# Substitutions in a minibinder against an RNase H type-1 domain-containing protein

The target was an RNase H type-1 domain-containing protein from Gossypium, possibly a single domain of it.

Target sequence: MSSKWLPPDRRAVKGNFDVAFYQHLKQCSSDVVIRNNLGLVMGSGVVLYSHVTDAFVAEALACNHAITFARDMGFRKVVVEGDSRTIIVKVQKGVLDRSAIGVYVKEIRIMALNFDYISFQHADRESNLVPHTIARMVSK

Starting binder sequence: NLKEAKKKLLKRLIKRFGLQFKFMQQLIKEYRKAKKDGDDKATKDARIVLEFFRDLLSDNKSDVEALGSDSKGARELVKKVKRAMKRIDKLLA

Structure prediction before any mutation:
Amino acid sequence: MSSKWLPPDRRAVKGNFDVAFYQHLKQCSSDVVIRNNLGLVMGSGVVLYSHVTDAFVAEALACNHAITFARDMGFRKVVVEGDSRTIIVKVQKGVLDRSAIGVYVKEIRIMALNFDYISFQHADRESNLVPHTIARMVSK
Amino acid sequence: NLKEAKKKLLKRLIKRFGLQFKFMQQLIKEYRKAKKDGDDKATKDARIVLEFFRDLLSDNKSDVEALGSDSKGARELVKKVKRAMKRIDKLLA
């Protein structure tokens, strides 16, 4: 059985995000790919962030990038998936704490209200095979 | 105030259309190339994605109309979205 997840609704999409954190450069890159229920690419993007000193903040930025990209493209039913357990769990549970990523969790949950359906799920690295950088860039 | 909120929402919908249109143009090129090459699978796949994007454009059009704005910017955006939808319809006819 294929490990590839497909959305149950024809109008629903899955957005996979991946982050690379370069602590010595205080930078991270966030890669997102959106696929439909047949696994066909609907859009992709990469963003580089500067002045990033915390790996958990990098993960939060990547999750925020994924949901922002989906909103900007006009997708209404979205599953956001990544292998960054900390940010995924905090967004799922709605943990509004004083942690370094708590501000981003709040922002992500507010942005989620723009969707007809949105959920967040964790996937291990083998299941989250987001292409590292997608040549078909839609976002800047 | 309500007037400024509507202006901000319209700017977002204009940006959304720009992103949708950019990707739509790439998909049209892929569809035409696949069709010219006789690649039936790639042609079918590109058609499915273009039909999905037509639905996204229709949603964007509805969102602009729901603003209730009679501004020139809103009217021009609706016209652009309609043209993009017609372009897809003609291509896939």

Every structure and binding outcome here was computed, with no experimental measurement behind it.

## 1. D45→L and D55→K

When D45→L and D55→K were introduced, the predicted verdict for binding was severe impairment relative to the starting design, which remained the current lead. On binder helix 2, D45 had rested against target L40 and D55 against target R11. The mutant could not be placed reliably on the target. A lysine near R11 might have been repelled, but neither substitution was tested alone.

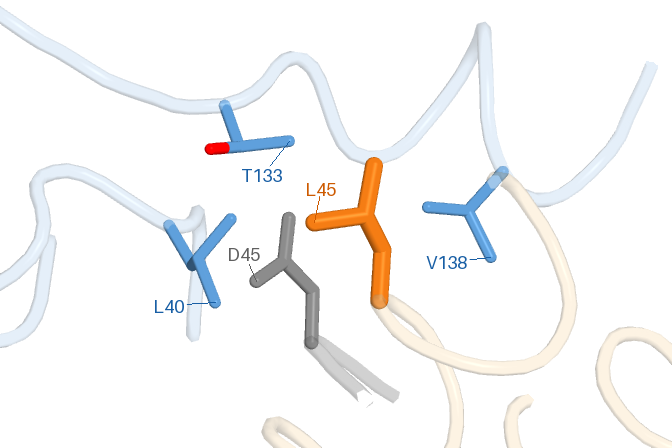
D45→L with target L40, T133 and V138, showing the old side chain in gray, the new one in orange and the target's residues in blue. Here and below, any dashes link polar atoms that lie close in one sampled model; only those that persist from model to model count as bonds in the text.

## 2. E30→M

E30→M left the binder about as potent as the current lead in predicted binding, and was not kept. E30, on helix 1, had formed a salt bridge with target R136, whereas methionine found no lasting partner. The bridge apparently contributed little, as is common for charge pairs exposed to water.

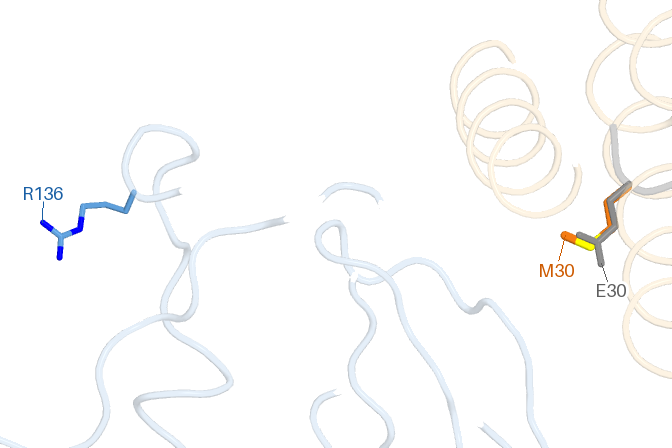
E30→M beside target R136.

## 3. Q20→F

The binder bearing Q20→F was predicted to stick to the target far worse than the current lead. Q20, on helix 1, had made a hydrogen bond to the backbone of target M73. Phenylalanine lay against target M73 and G74, but its ring could not supply that bond.

Elsewhere, binder K22 reached target M137, binder L56 and N60 engaged target G74, and binder D55 lost target R11. The added contacts did not compensate, which suggested that the glutamine's hydrogen bond was worth more than extra nonpolar surface.

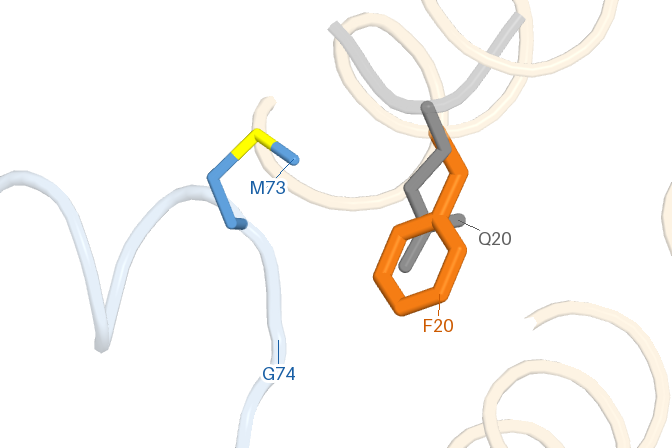
Q20→F with target M73 and G74.

## 4. F23→A

The computed effect of F23→A on binding was essentially null, and the lead stayed unchanged. The helix 1 ring had leaned on target G43 and R136, while alanine only grazed target M73. Removing so much side chain at no clear cost suggested that the ring, as it sat in the starting design, added little.

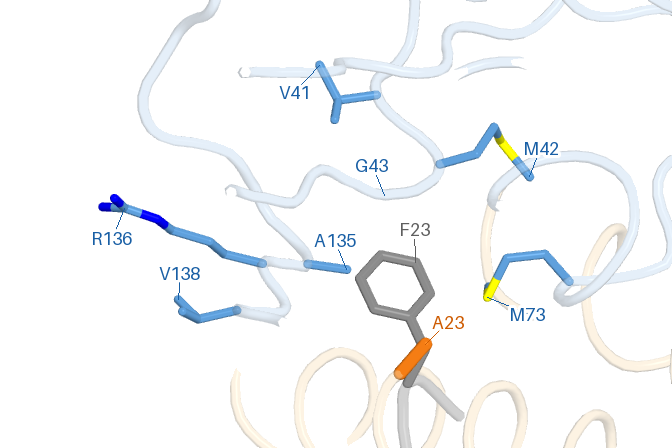
F23→A with target residues including M42, G43, M73 and R136.

## 5. E30→A

With E30→A introduced, the predicted verdict for binding was no real change, so it was not adopted. Like methionine, alanine gave up the salt bridge to target R136 and put nothing stable in its place. A long and a short replacement thus both indicated that the bridge was dispensable.

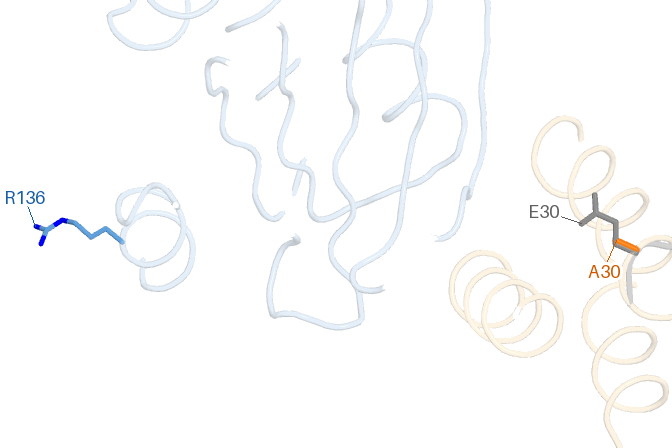
E30→A beside target R136.

## 6. Q26→I and E30→A

Q26→I with E30→A yielded modelled binding about as strong as that of the current lead, which was retained. Both helix 1 residues had touched target R136, the glutamine through packing and the glutamate through its charge. Neither replacement held a target contact, so R136 seemed to offer these positions little.

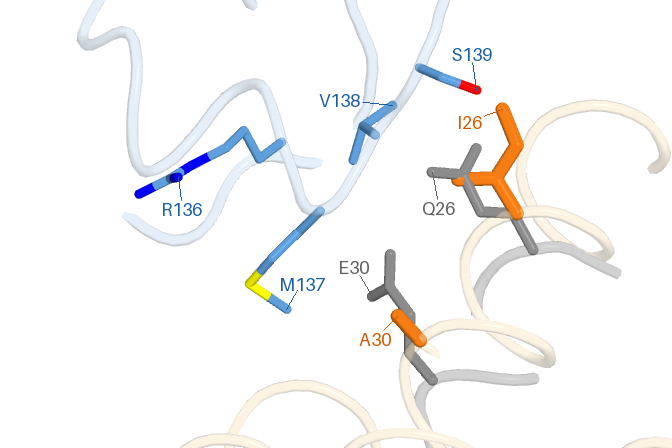
Q26→I and E30→A with target R136, M137, V138 and S139.

## 7. L27→F

The binder bearing L27→F was expected to stick better than the current lead, and the substitution was carried forward. Leucine at this helix 1 position had only brushed target R136, whereas phenylalanine settled against target M42. The larger ring probably reached nonpolar surface that leucine could not, and methionine's flexible, sulfur-containing chain generally pairs well with aromatic rings.

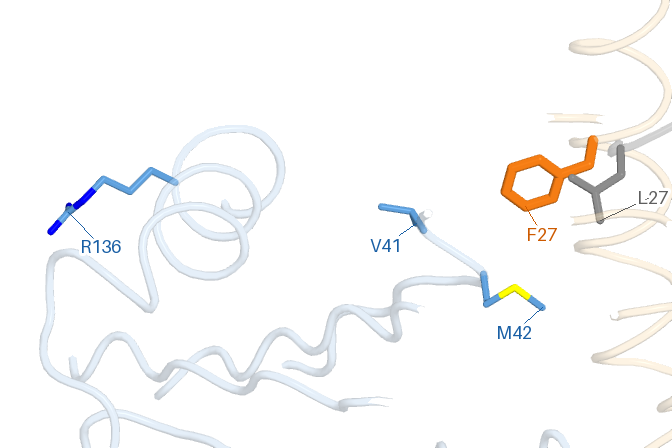
L27→F with target V41, M42 and R136.

## 8. R12→K and F23→I

The predicted effect of R12→K with F23→I was strongly unfavorable for binding, compared with the new lead. On helix 1, R12 had only skimmed target N114, and lysine made no persistent contact. Binder F23 lay against target G43, F69 and M73 in this lead; isoleucine kept M73 and reached target M137 but lost the others.

New contacts from binder Q20, L56 and D59 to target M73, G74 and R76, respectively, did not rescue the mutant. The ring may have mattered more in this setting than in the starting design, although R12→K could have shared the blame.

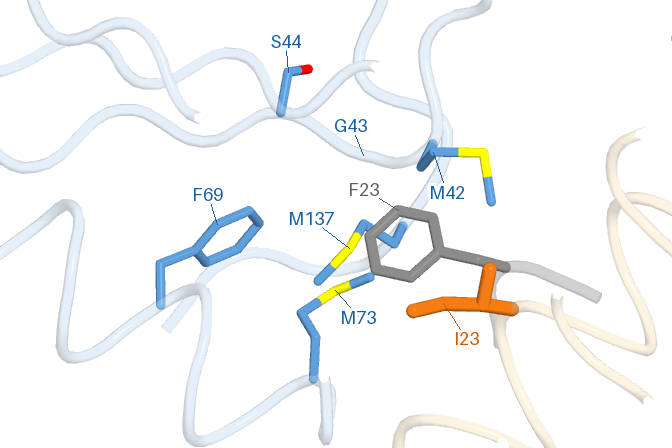
F23→I with target residues including G43, F69, M73 and M137.

## 9. R16→F and F23→L

When R16→F and F23→L were introduced on helix 1, the computed verdict for binding was severe impairment. Binder R16 had hydrogen-bonded to the backbone of target R71 and lain along target D72, M73 and G74, while binder F23 had covered target G43, F69 and M73. No dependable bound arrangement emerged for the mutant. Losing the arginine's hydrogen bond was a plausible cause, but it could not be separated from losing the ring at position 23.

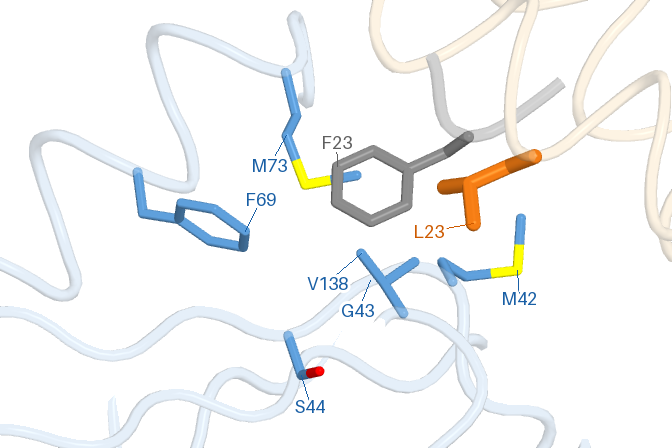
F23→L with target M42, G43, S44, F69, M73 and V138.

## 10. K15→R and L56→R

K15→R with L56→R rendered the binder far less potent than the current lead in predicted binding. On helix 1, arginine preserved the salt bridge that K15 had made with target D72. On helix 2, R56 still touched target F75, as leucine had, but brought a positive charge close to target R11. Binder D59 also lost its salt bridge to R11. Repulsion at position 56 therefore seemed the likelier cause, though it was not isolated.

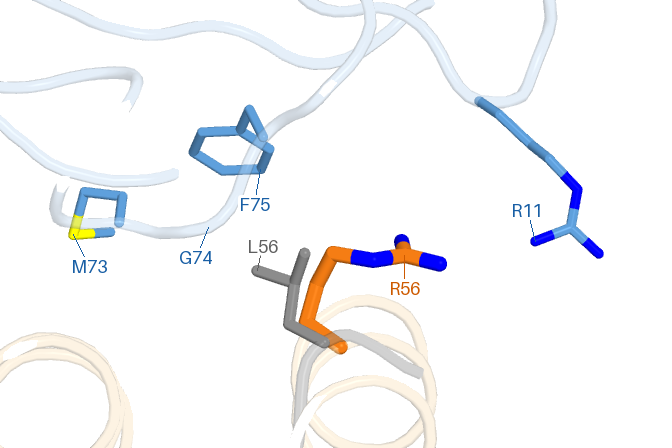
L56→R with target R11, M73, G74 and F75.

## 11. Q26→P and N60→T

The binder bearing Q26→P and N60→T was predicted to hold the target better than the current lead, and both substitutions were carried forward alongside L27→F. Neither position 26 on helix 1 nor position 60 on helix 2 touched the target consistently, before or after.

The differences appeared elsewhere. Binder K15 added packing against target D72, binder R16 gained a hydrogen bond to that residue's backbone, and binder F23 reached target M42. Meanwhile, binder F27 lost target M42 and binder I48 lost target L40. Proline tends to bend a helix and might have reseated helix 1, but the contacts did not establish which substitution helped.

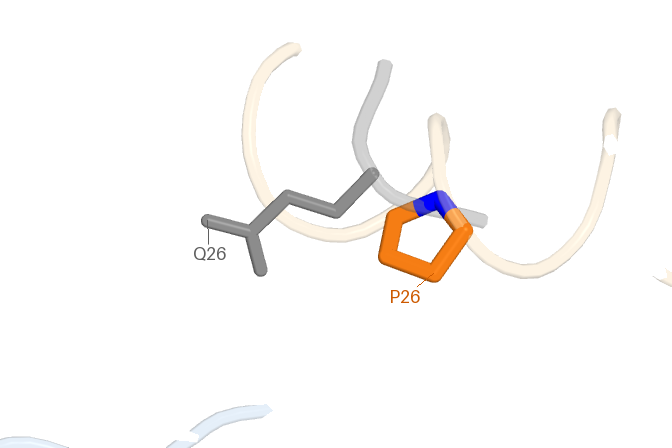
Q26→P, with no target residue near enough to be drawn.

## 12. R16→W

The modelled effect of R16→W on binding was strongly unfavorable. In the current lead, this helix 1 arginine hydrogen-bonded to the backbones of target R71 and D72 and stretched along target D72, M73 and G74. With tryptophan, no trustworthy complex was obtained. A bulky, rigid ring presumably could not imitate a slender chain ending in several hydrogen-bond donors. Here the loss could be assigned to position 16 alone.

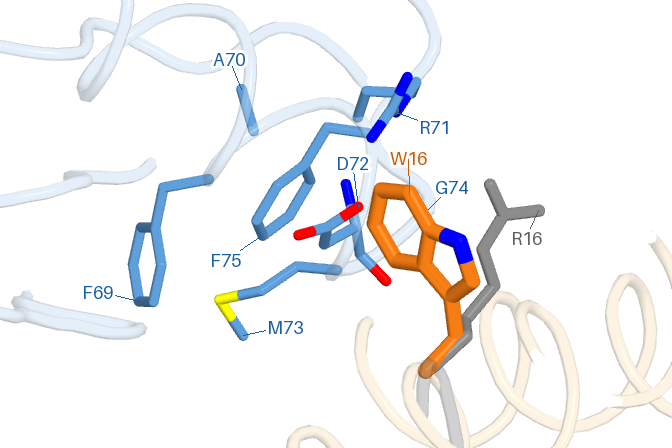
R16→W, laid onto the earlier design's pose, with target residues F69 through F75.

## 13. R16→N and L56→K

Once R16→N and L56→K were introduced, the predicted verdict for binding was a large impairment. Asparagine touched only target G74 and was probably too short to make the arginine's backbone hydrogen bonds. Lysine kept the leucine's contact with target F75 but put a charge beside that nonpolar ring.

Binder F23, F27 and D55 also lost target M42, V41 and R11, respectively, although binder I48 regained target L40. Either substitution could have contributed to this wider loosening.

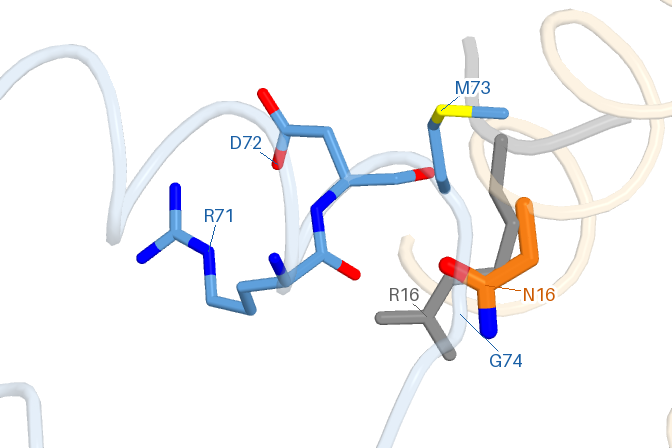
R16→N with target R71, D72, M73 and G74.

## 14. F23→D

F23→D made the binder less potent than the current lead in computed binding. By this stage the ring spanned target M42, G43, S44, F69 and M73, of which aspartate retained only M73. Binder K15, R16 and L19 each lost an interaction with target D72 or M73, while binder I48 recovered target L40.

A short, charged side chain probably suited this largely nonpolar patch poorly. Alanine had been tolerated here in the starting design, but the ring had not yet occupied the whole patch.

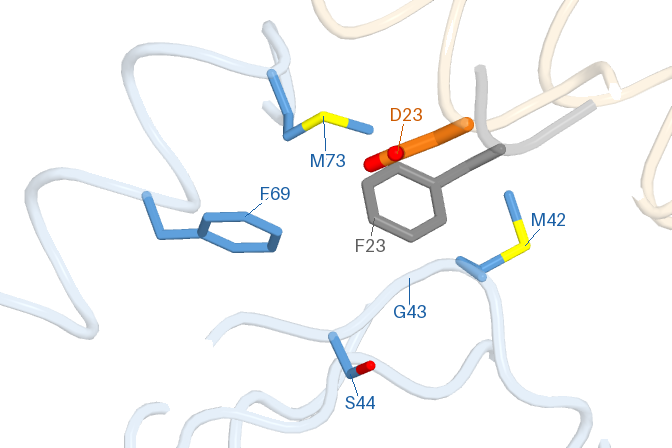
F23→D with target M42, G43, S44, F69 and M73.

## 15. F23→L

The binder bearing F23→L was expected to stick less well than the current lead. Leucine kept target G43, F69 and M73 but lost target M42 and S44. Among other shifts, binder F27 picked up M42, while binder R16 lost its hydrogen bond to the backbone of target R71. Hydrophobicity alone appeared insufficient, and the broad, flat ring may also have helped position the rest of helix 1.

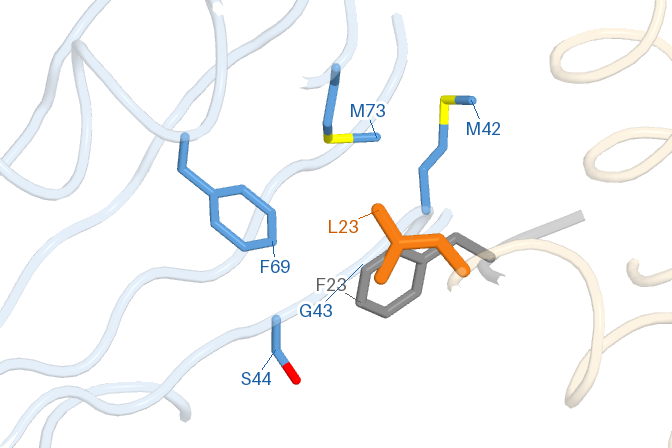
F23→L with target M42, G43, S44, F69 and M73.

## 16. F23→M and D45→S

The predicted effect of F23→M with D45→S on binding was highly unfavorable. Methionine retained only target M73 from the ring's patch, and serine on helix 2 scarcely reached target L40, where D45 had rested. Binder R16 again lost its bond to target R71, and new contacts from binder F52 and D55 to target R10 did not compensate. The result fitted a preference for phenylalanine at position 23 in this lead, though the serine's share was unknown.

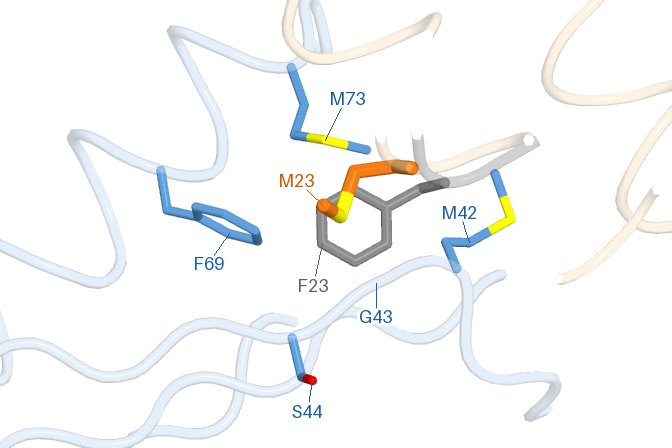
F23→M with target M42, G43, S44, F69 and M73.

## 17. K22→H and K44→R

When K22→H and K44→R were introduced, the computed verdict for binding was little or no change, and neither was kept. Position 22 on helix 1 and position 44 on helix 2 had no sustained target contact with either side chain, which probably explained their tolerance.

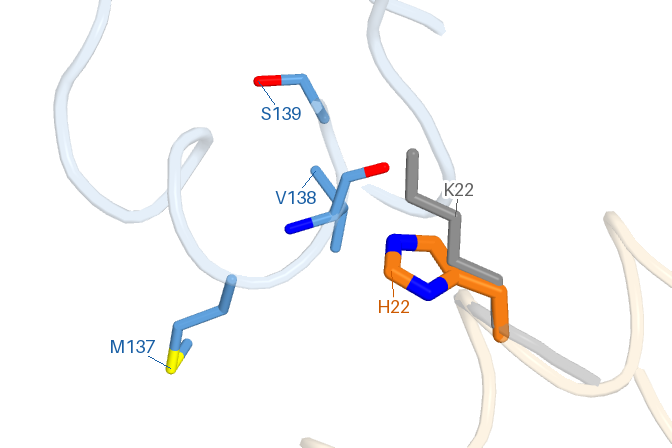
K22→H with target M137, V138 and S139.

## 18. F52→Y and D55→Q

F52→Y with D55→Q weakened predicted binding relative to the current lead. On helix 2, F52 had nestled among target R11, V13, N36, M42 and F75, whereas tyrosine kept only N36 and M42. Glutamine gave up both the packing and the salt bridge between binder D55 and target R11. A poorly accommodated hydroxyl, the missing negative charge, or both could have been responsible.

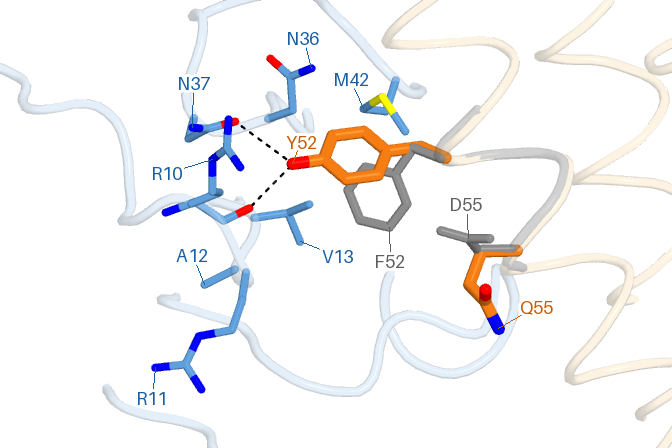
F52→Y and D55→Q with target residues including R11, V13, N36 and M42.

## 19. R16→Q and L19→A

The binder bearing R16→Q and L19→A was modelled as sticking worse than the current lead. On helix 1, glutamine stayed against target M73 and G74 but lacked the arginine's backbone hydrogen bonds. Alanine only grazed target D72 and M73, which leucine had covered.

Binder K15 also lost its salt bridge to target D72, and binder F23 lost target F69, although helix 2 gained some packing. The shorter side chains probably loosened helix 1, but their separate effects were unresolved.

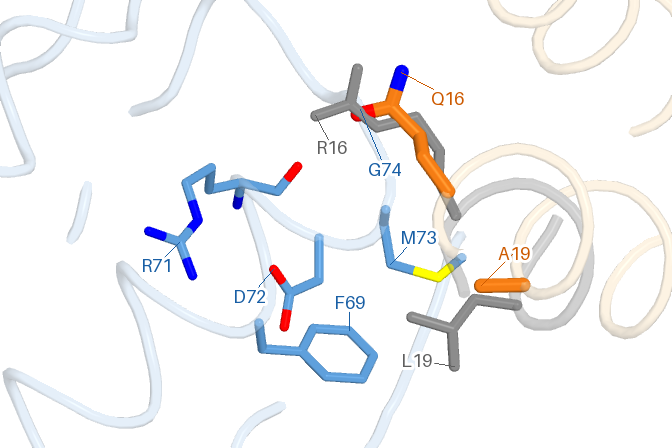
R16→Q and L19→A with target F69, R71, D72, M73 and G74.

## The final design and what the target favored

The best design overall was mutant 11, carrying Q26→P, L27→F and N60→T. It was predicted to bind far better than the starting design, and its interface was modelled with confidence.

Final binder sequence: NLKEAKKKLLKRLIKRFGLQFKFMQPFIKEYRKAKKDGDDKATKDARIVLEFFRDLLSDTKSDVEALGSDSKGARELVKKVKRAMKRIDKLLA

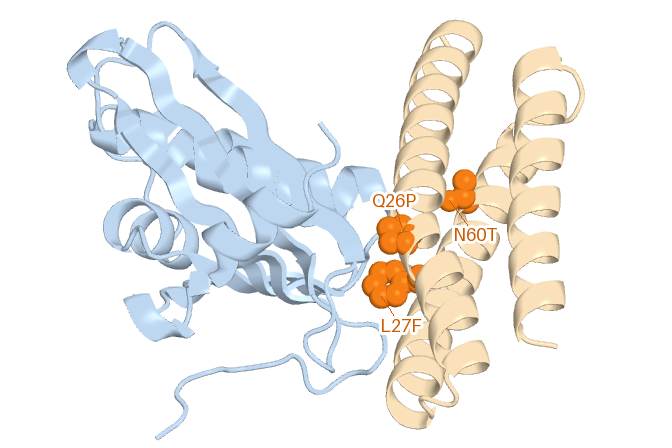
The whole final complex, with the target in pale blue, the binder in pale orange and the side chains that differ from the start as orange spheres.

Along target R71 to G74, the predictions favored hydrogen bonds to the backbone, supplied by arginine at binder position 16 and glutamine at 20. An aromatic replacement at either was very costly. Beside them, the best design kept a positive charge at 15 for target D72 and leucine at 19 for packing, although neither position was varied alone.

Around target M42, F69 and M73, the predictions favored phenylalanine at binder position 23, which was dispensable at first but outperformed leucine and aspartate in the final background. Phenylalanine at 27 helped on its own and ended up against target V41. Proline at 26 and threonine at 60 were favored as a pair, apparently indirectly.

On helix 2, the favored design placed binder D45, I48, V49 and F53 along target L38, L40 and M42. It also kept phenylalanine at 52 and leucine at 56 against target F75, with aspartate at 55 opposite target R11. The evidence for these preferences came only from contacts and paired substitutions.

The predictions argued against replacing binder R16 or Q20, removing a well-seated F23 ring and, less certainly, adding positive charge at 55 or 56 near target R11. They were largely indifferent to the substitutions tried at binder positions 22, 30 and 44, and to the salt bridge with target R136.